Substitutions in a minibinder against YtxJ

The binder covers a mixed surface of helices, loops and a strand on the bacillithiol system redox-active protein YtxJ from Cytophagales, where exposed tyrosine, leucine and histidine side chains lie among charged ones. All structures and outcomes here come from computation, not from experiment.

Target sequence: MFKNLFGSGSEKKSTKSIPWETLQTAAQFGELISSSQKQPVLIFKHSTRCAVSVSVLARLEQSWEAEEMKGIKPYFLDLIRFREVSDLVAEKLKILHESPQVILVLNGEAFYEDSHYGILYEEIKAALANA

Starting binder, 76 residues: QKTEAERNYDLMLELAQKMSDSPSYAAEAQRLIDELRRAMANGASDAELRRIIKEFAALFKRWAEEAGKEDLFPPN

Co-folded model of the target and the binder:
């Protein structure tokens, strides 16, 4: 396209999706809680049947900056397939279930939550900075 | 490349159309859209831009709940 027409030598390394860990079992939730003792953890609860959830996930991935998020572990929870784990998350972290939902966890406790179109990368970033 | 605020401005325009049959929601939606546009034009802080976007998101959620659009926000 235009870049090729002008012969610019600059390279852009486009990659990257969010480096999701999976959250599909109670054992993985235990690992998540343990990891949260050492660094913040992000849980994204996704519904494959919800257009809002699809839109929000895409927007979060569009905004994600890997350098800024090096210090956190992002976990992906398909709440349609793994309802039992979704219930466990809500129960143990004392966060009312929403879809989609972001939860930030440190030392086994949720310290930030948002849902639906309120989920913004810059809000997550600000919450991490205040943790 | 659009910023997160600019992408959410475009989204707010789209979502406001869904609320157009409710005059009070439509008026408030338009007020927040105009507020975000002005804030972006005036170089407002990221925190102020997020405040406006979050206020719109809350408005849309309330509209969807009152309008019976549970399929937009399923409980599970």

Each trial alters the parent sequence, meaning the best binder so far, and is compared with it.

Trial 1. The substitutions are L to Q at position 15, K to G at 54 and N to Q at 76. In helix 1, L15 rests on target Y117; in helix 3, K54 forms a salt bridge with target D114 and touches G118, L120 and E123; terminal N76 only grazes the surface. Per the model, the set probably lowers affinity sharply. No reliable binding arrangement emerges. Lost packing, a lost charge pair or glycine's weakening of the helix could each contribute.

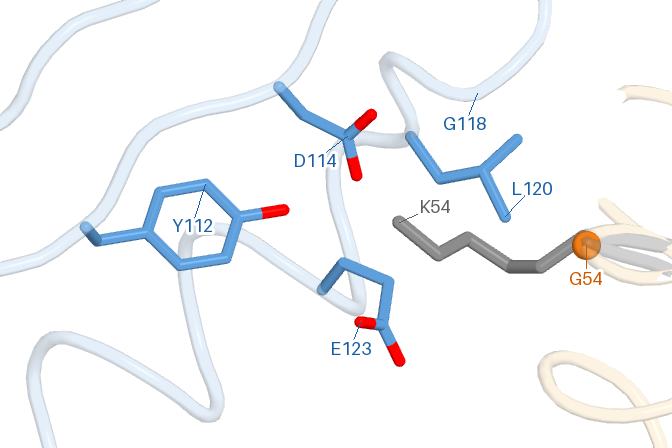
K to G at position 54, overlaid on the earlier pose, with target Y112, D114, G118, L120 and E123 (old side chain gray, new orange, target blue). Here and below, any dashes link polar atoms that lie close in one sampled model; the description keeps to bonds found in a majority of the models.

Trial 2. R to K at position 7 replaces a helix 1 arginine that touches target Q62 and hydrogen-bonds to S63. Swapped into the parent sequence, it impairs predicted binding. Lysine finds no lasting partner, although binder N8 gains a bond to target R59. Positive charge alone apparently cannot replace arginine's reach and hydrogen bonding.

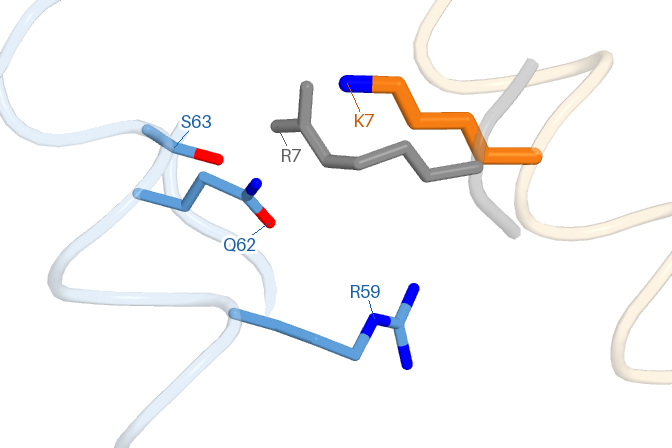
R to K at position 7, with target R59, Q62 and S63.

Trial 3. This combines L to V at position 11, R to L at 50 and P to T at 75. L11 touches target R59 and Y117, R50 pairs with target E123, and the P75 backbone bonds to target H97. Judged against the parent sequence, the set confers diminished modelled binding. V11 and L50 keep their packing partners, but the salt bridge and backbone bond disappear. No single cause is isolated.

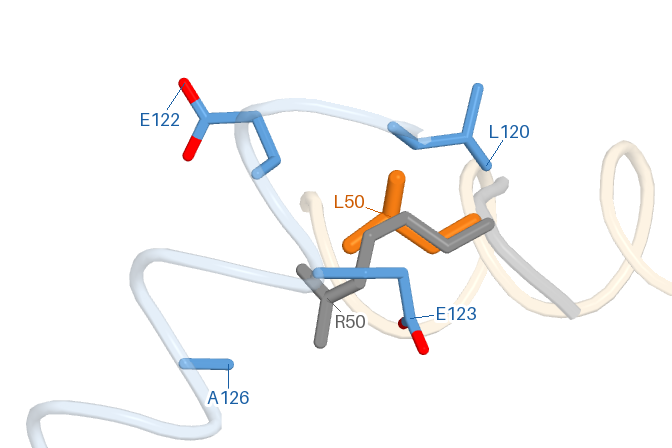
R to L at position 50, with target L120, E122, E123 and A126.

Trial 4. K to Q at position 61 alters a helix 3 residue lying against target H116. The variant's affinity is estimated to be far lower than the parent's. The binder can no longer be placed with confidence. Lysine's charge or length may matter, though that contact alone hardly explains so large an effect.

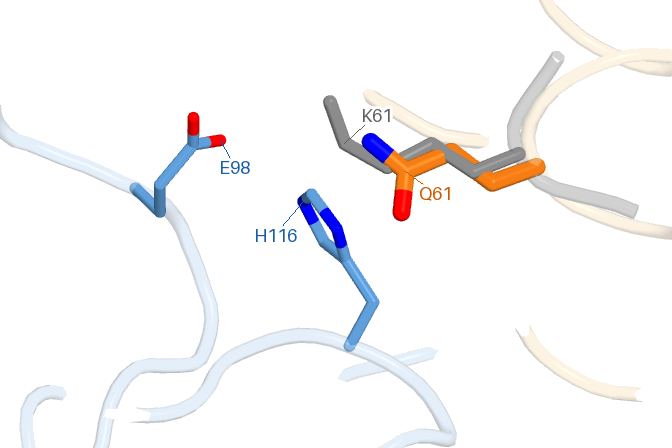
K to Q at position 61, with target E98 and H116.

Trial 5. I to E at position 53 changes a helix 3 contact with target L120. Per the model, this probably lowers affinity greatly. No dependable complex forms, plausibly because burying a carboxylate against leucine strips away its water without supplying a partner.

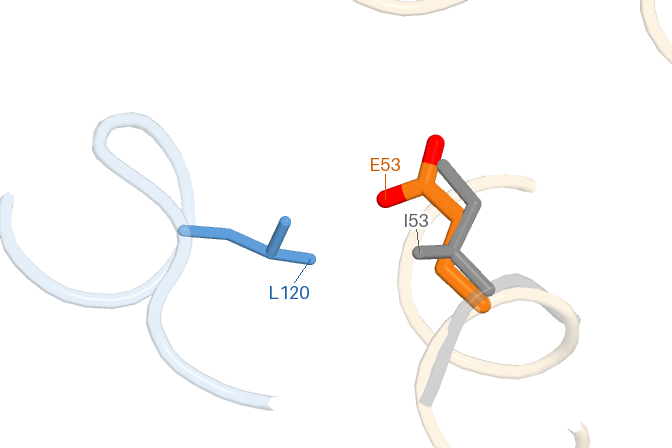
I to E at position 53, overlaid on the earlier pose, with target L120.

Trial 6. The substitutions are R to N at position 7, K to E at 61 and P to S at 74. The old residues meet target Q62 and S63, H116, and C50, respectively. Together they severely impair predicted binding. The binder shifts: E61 hydrogen-bonds to target H116, while N7 and S74 only brush the surface. The loss fits the earlier sensitivity at positions 7 and 61.

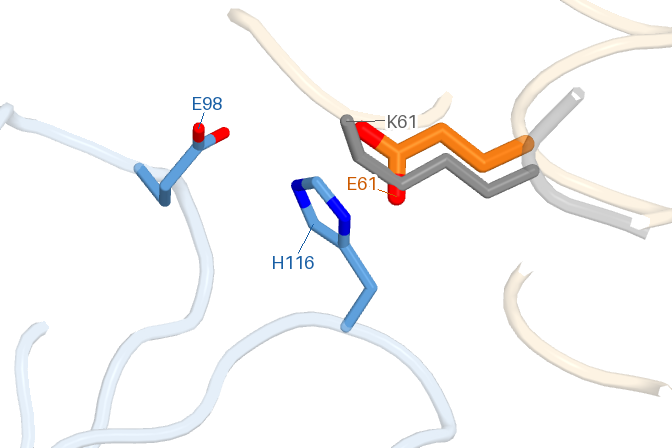
K to E at position 61, with target E98 and H116.

Trial 7. N to S at position 8 shortens a helix 1 residue that grazes target R59 and L120. Against the parent sequence, it confers improved computed binding and is carried forward. S8 hydrogen-bonds to target R59. Binder E4 gains packing against target R59 and S63, R7 moves its bond from target S63 to Q62, and L11 leaves target R59. The smaller side chain may let the helix settle more favorably.

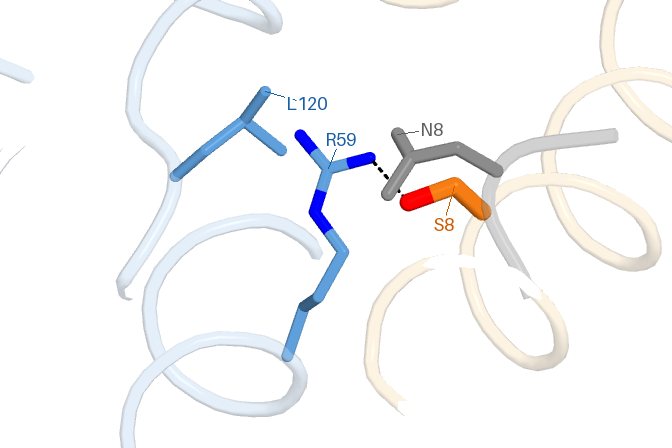
N to S at position 8, with target R59 and L120.

Trial 8. P to E at position 74 replaces a tail residue touching target C50. Affinity is estimated to be higher than the parent's, and the substitution is kept. E74 forms a salt bridge with target R83, bonds to H97 and lies against L79 and S99. Binder F73 gains a backbone bond to target S99, and P75 now covers target R49 and C50. Complementary charge and a freer backbone probably both help.

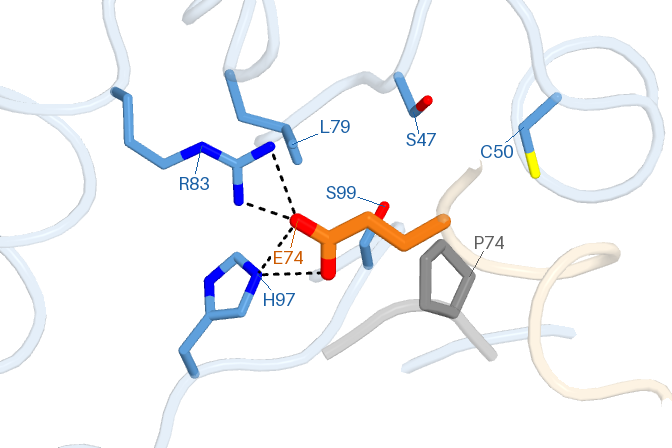
P to E at position 74, with target S47, C50, L79, R83, H97 and S99.

Trial 9. L to Y at position 15 enlarges a residue resting on target Y117. Per the model, this probably lowers affinity. Y15 keeps that packing and adds hydrogen bonds to target S55 and Y117, so the contacts do not explain the decline.

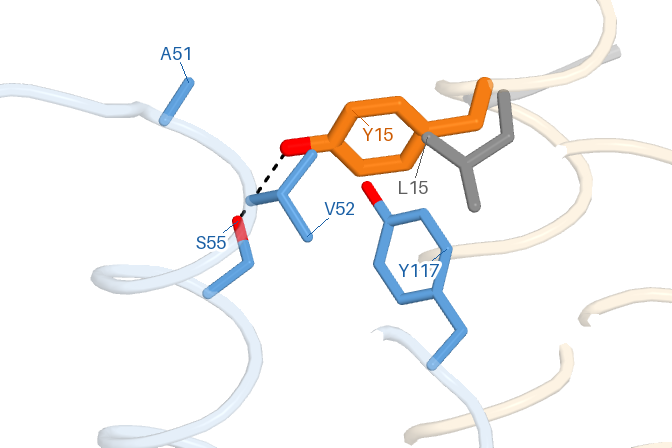
L to Y at position 15, with target A51, V52, S55 and Y117.

Trial 10. This combines E to M at position 4, K to Y at 54 and K to N at 61. E4 bonds to the target backbone at Y121 and E122, K54 pairs with target D114, and K61 touches target H116. Swapped into the parent sequence, the set greatly impairs modelled binding, leaving no trustworthy placement. Lost polar anchors are a likely cause, but their shares cannot be separated.

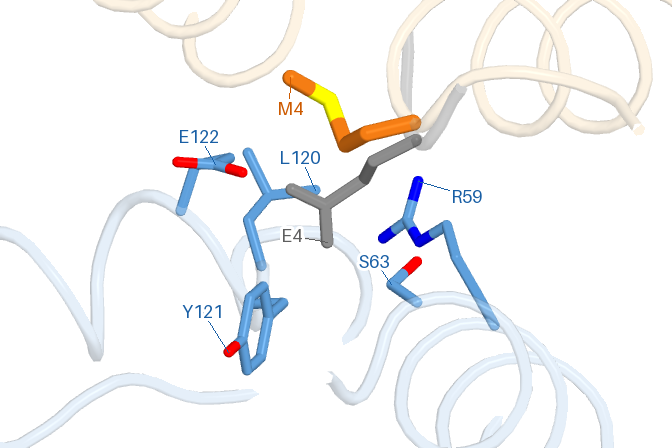
E to M at position 4, overlaid on the earlier pose, with target R59, S63, L120, Y121 and E122.

Trial 11. I to R at position 53 again changes the contact with target L120. It confers much diminished predicted binding, with no well-defined complex. Since both charges fare badly, the site probably needs a compact nonpolar side chain.

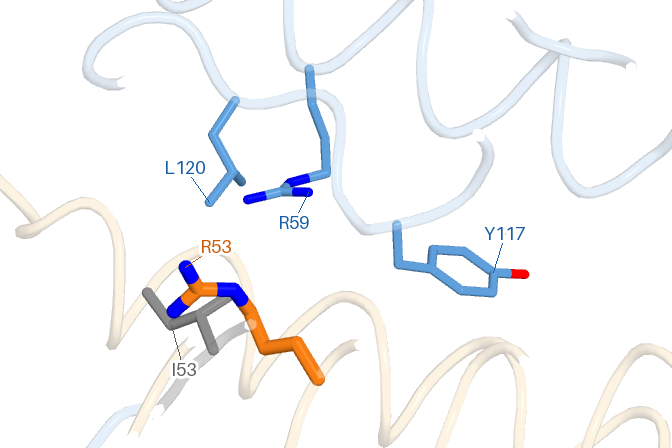
I to R at position 53, with target R59, Y117 and L120.

Trial 12. The substitutions are R to N at position 7, F to Y at 60 and P to I at 75. R7 bonds to target Q62, F60 rests on target Y117, and P75 covers target R49 and C50. Estimated affinity is far below the parent's. N7 and Y60 retain their partners, but I75 disengages and binder F73 and E74 lose their bonds to target S99 and H97. A loosened tail may contribute.

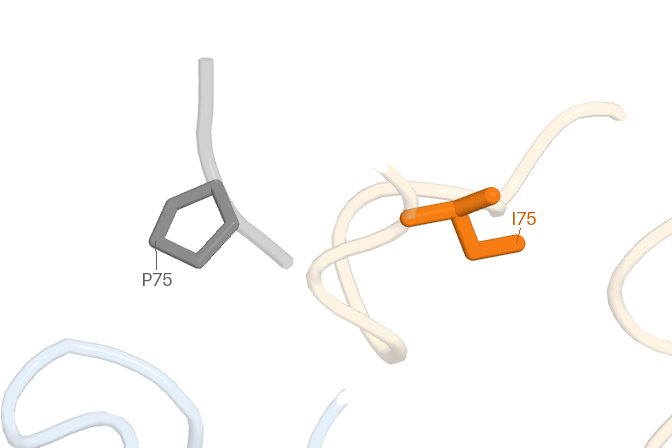
P to I at position 75, with the old binder overlaid on the new pose and no target residue near enough to draw.

Trial 13. F to R at position 73 replaces a helix 4 residue that touches target V52 and H116 and bonds through its backbone to S99. Per the model, affinity probably falls. R73 holds no stable contact, and binder E74 loses its salt bridge to target R83. The ring may help position the tail.

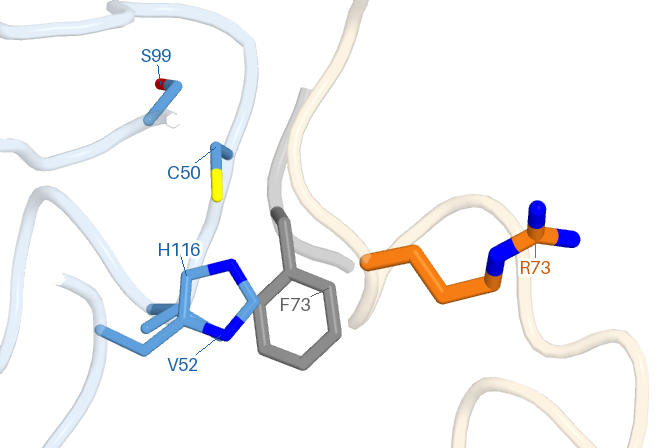
F to R at position 73, with target C50, V52, S99 and H116.

Trial 14. This combines A to S at position 29, D to S at 46 and D to H at 71. A29 and D71 lack steady target contacts, while D46, in helix 3, sits near target E122. Swapped into the parent sequence, the set boosts predicted binding, and all three are retained. S29 stays off the interface, S46 and H71 graze target E122 and C50, and binder L72 gains a backbone bond with target V52. Relief of acid-to-acid repulsion is plausible, but no substitution is tested alone.

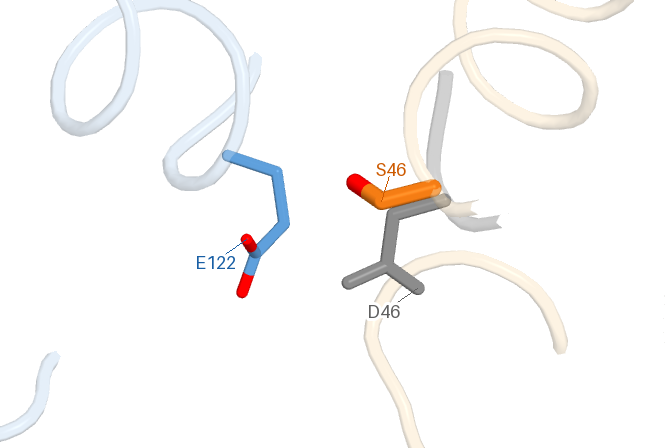
D to S at position 46, with target E122.

Trial 15. E to Y at position 4 replaces the helix 1 residue that nestles among target R59, S63 and L120 and bonds to the backbone of Y121 and E122. It confers sharply diminished computed binding. No convincing complex remains, suggesting that a bulky ring cannot stand in for a carboxylate accepting backbone hydrogen bonds.

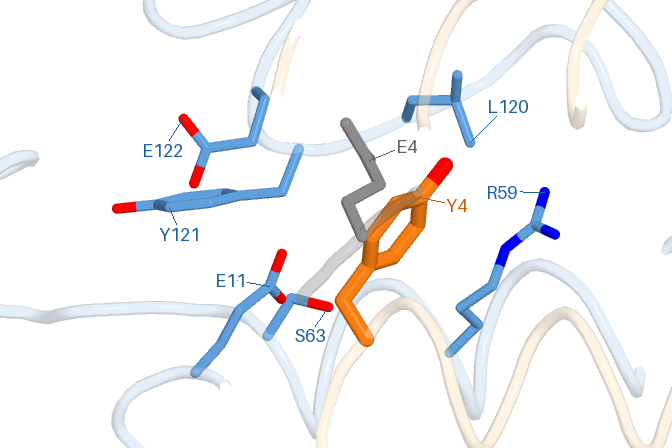
E to Y at position 4, with target E11, R59, S63, L120, Y121 and E122.

Trial 16. R to N at position 50 shortens a helix 3 residue that touches target L120 and E122 and forms a salt bridge with E123. Affinity is estimated to be close to that of the parent sequence, which stays. N50 still touches target L120 and hydrogen-bonds to E123, so a neutral polar contact seems sufficient.

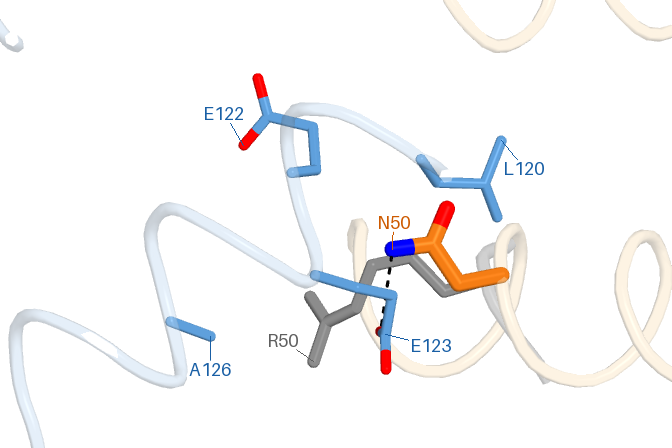
R to N at position 50, with target L120, E122, E123 and A126.

Trial 17. The substitutions are R to Y at position 7, L to F at 11 and F to I at 73. R7 bonds to target Q62, L11 touches target Y117, and F73 meets target V52, S99 and H116. Per the model, the set probably lowers affinity. Y7 and F11 reach target R59, and I73 bonds through its backbone to target H116. However, binder L72 loses its bond to target V52 and E74 its bridge to target R83, which may outweigh the gains.

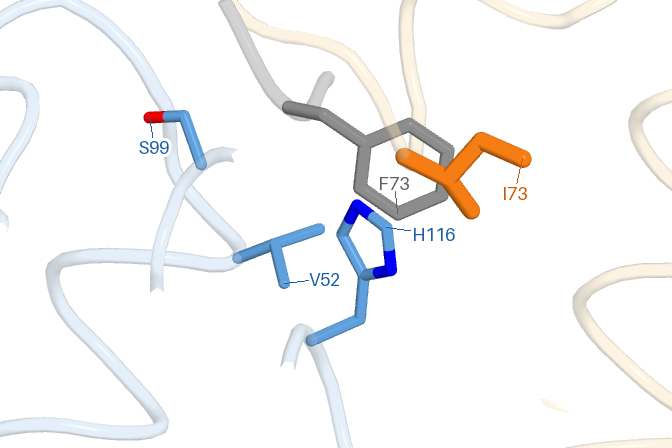
F to I at position 73, with target V52, S99 and H116.

Trial 18. H to S at position 71 changes a helix 4 residue that skims target C50. Predicted binding is essentially unaltered, and the parent sequence stays. Serine skims the same residue, suggesting that the histidine ring adds little.

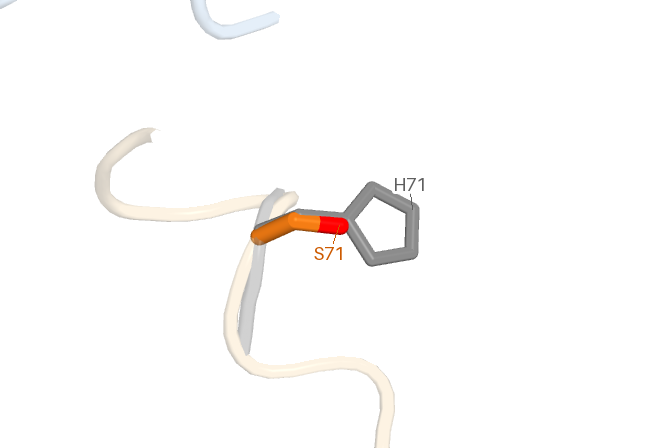
H to S at position 71, with no target residue near enough to draw.

The best design comes from trial 14 and carries S8, S29, S46, H71 and E74. Its predicted binding is far better than that of the starting binder, and its interface is modelled with confidence.

Final sequence: QKTEAERSYDLMLELAQKMSDSPSYAAESQRLIDELRRAMANGASSAELRRIIKEFAALFKRWAEEAGKEHLFEPN

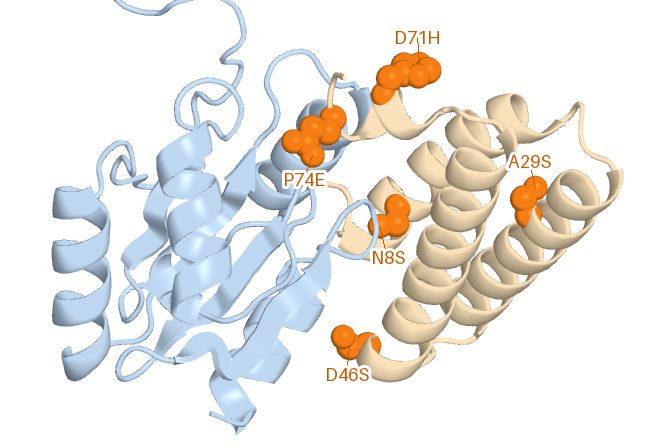
The final complex, with the target pale blue, the binder pale orange and side chains that differ from the start as orange spheres.

The predictions favor nonpolar binder residues over target Y117 (L11, L15, A57 and F60) and L120 (I53), surrounded by specific polar contacts. In helix 1, these are glutamate at 4 for the target backbone, arginine at 7 for target Q62 and serine at 8 for target R59. Helix 3 favors lysine at 61 beside target H116 and possibly at 54 beside target D114, although 54 is never changed alone. Position 50 accepts arginine or asparagine. Toward the tail, the preferred arrangement is phenylalanine at 73, glutamate at 74 facing target R83 and H97, and probably proline at 75.

The predictions argue against charge at 53, tyrosine at 4 or 15, arginine at 73 and, less certainly, an acid at 46 near target E122.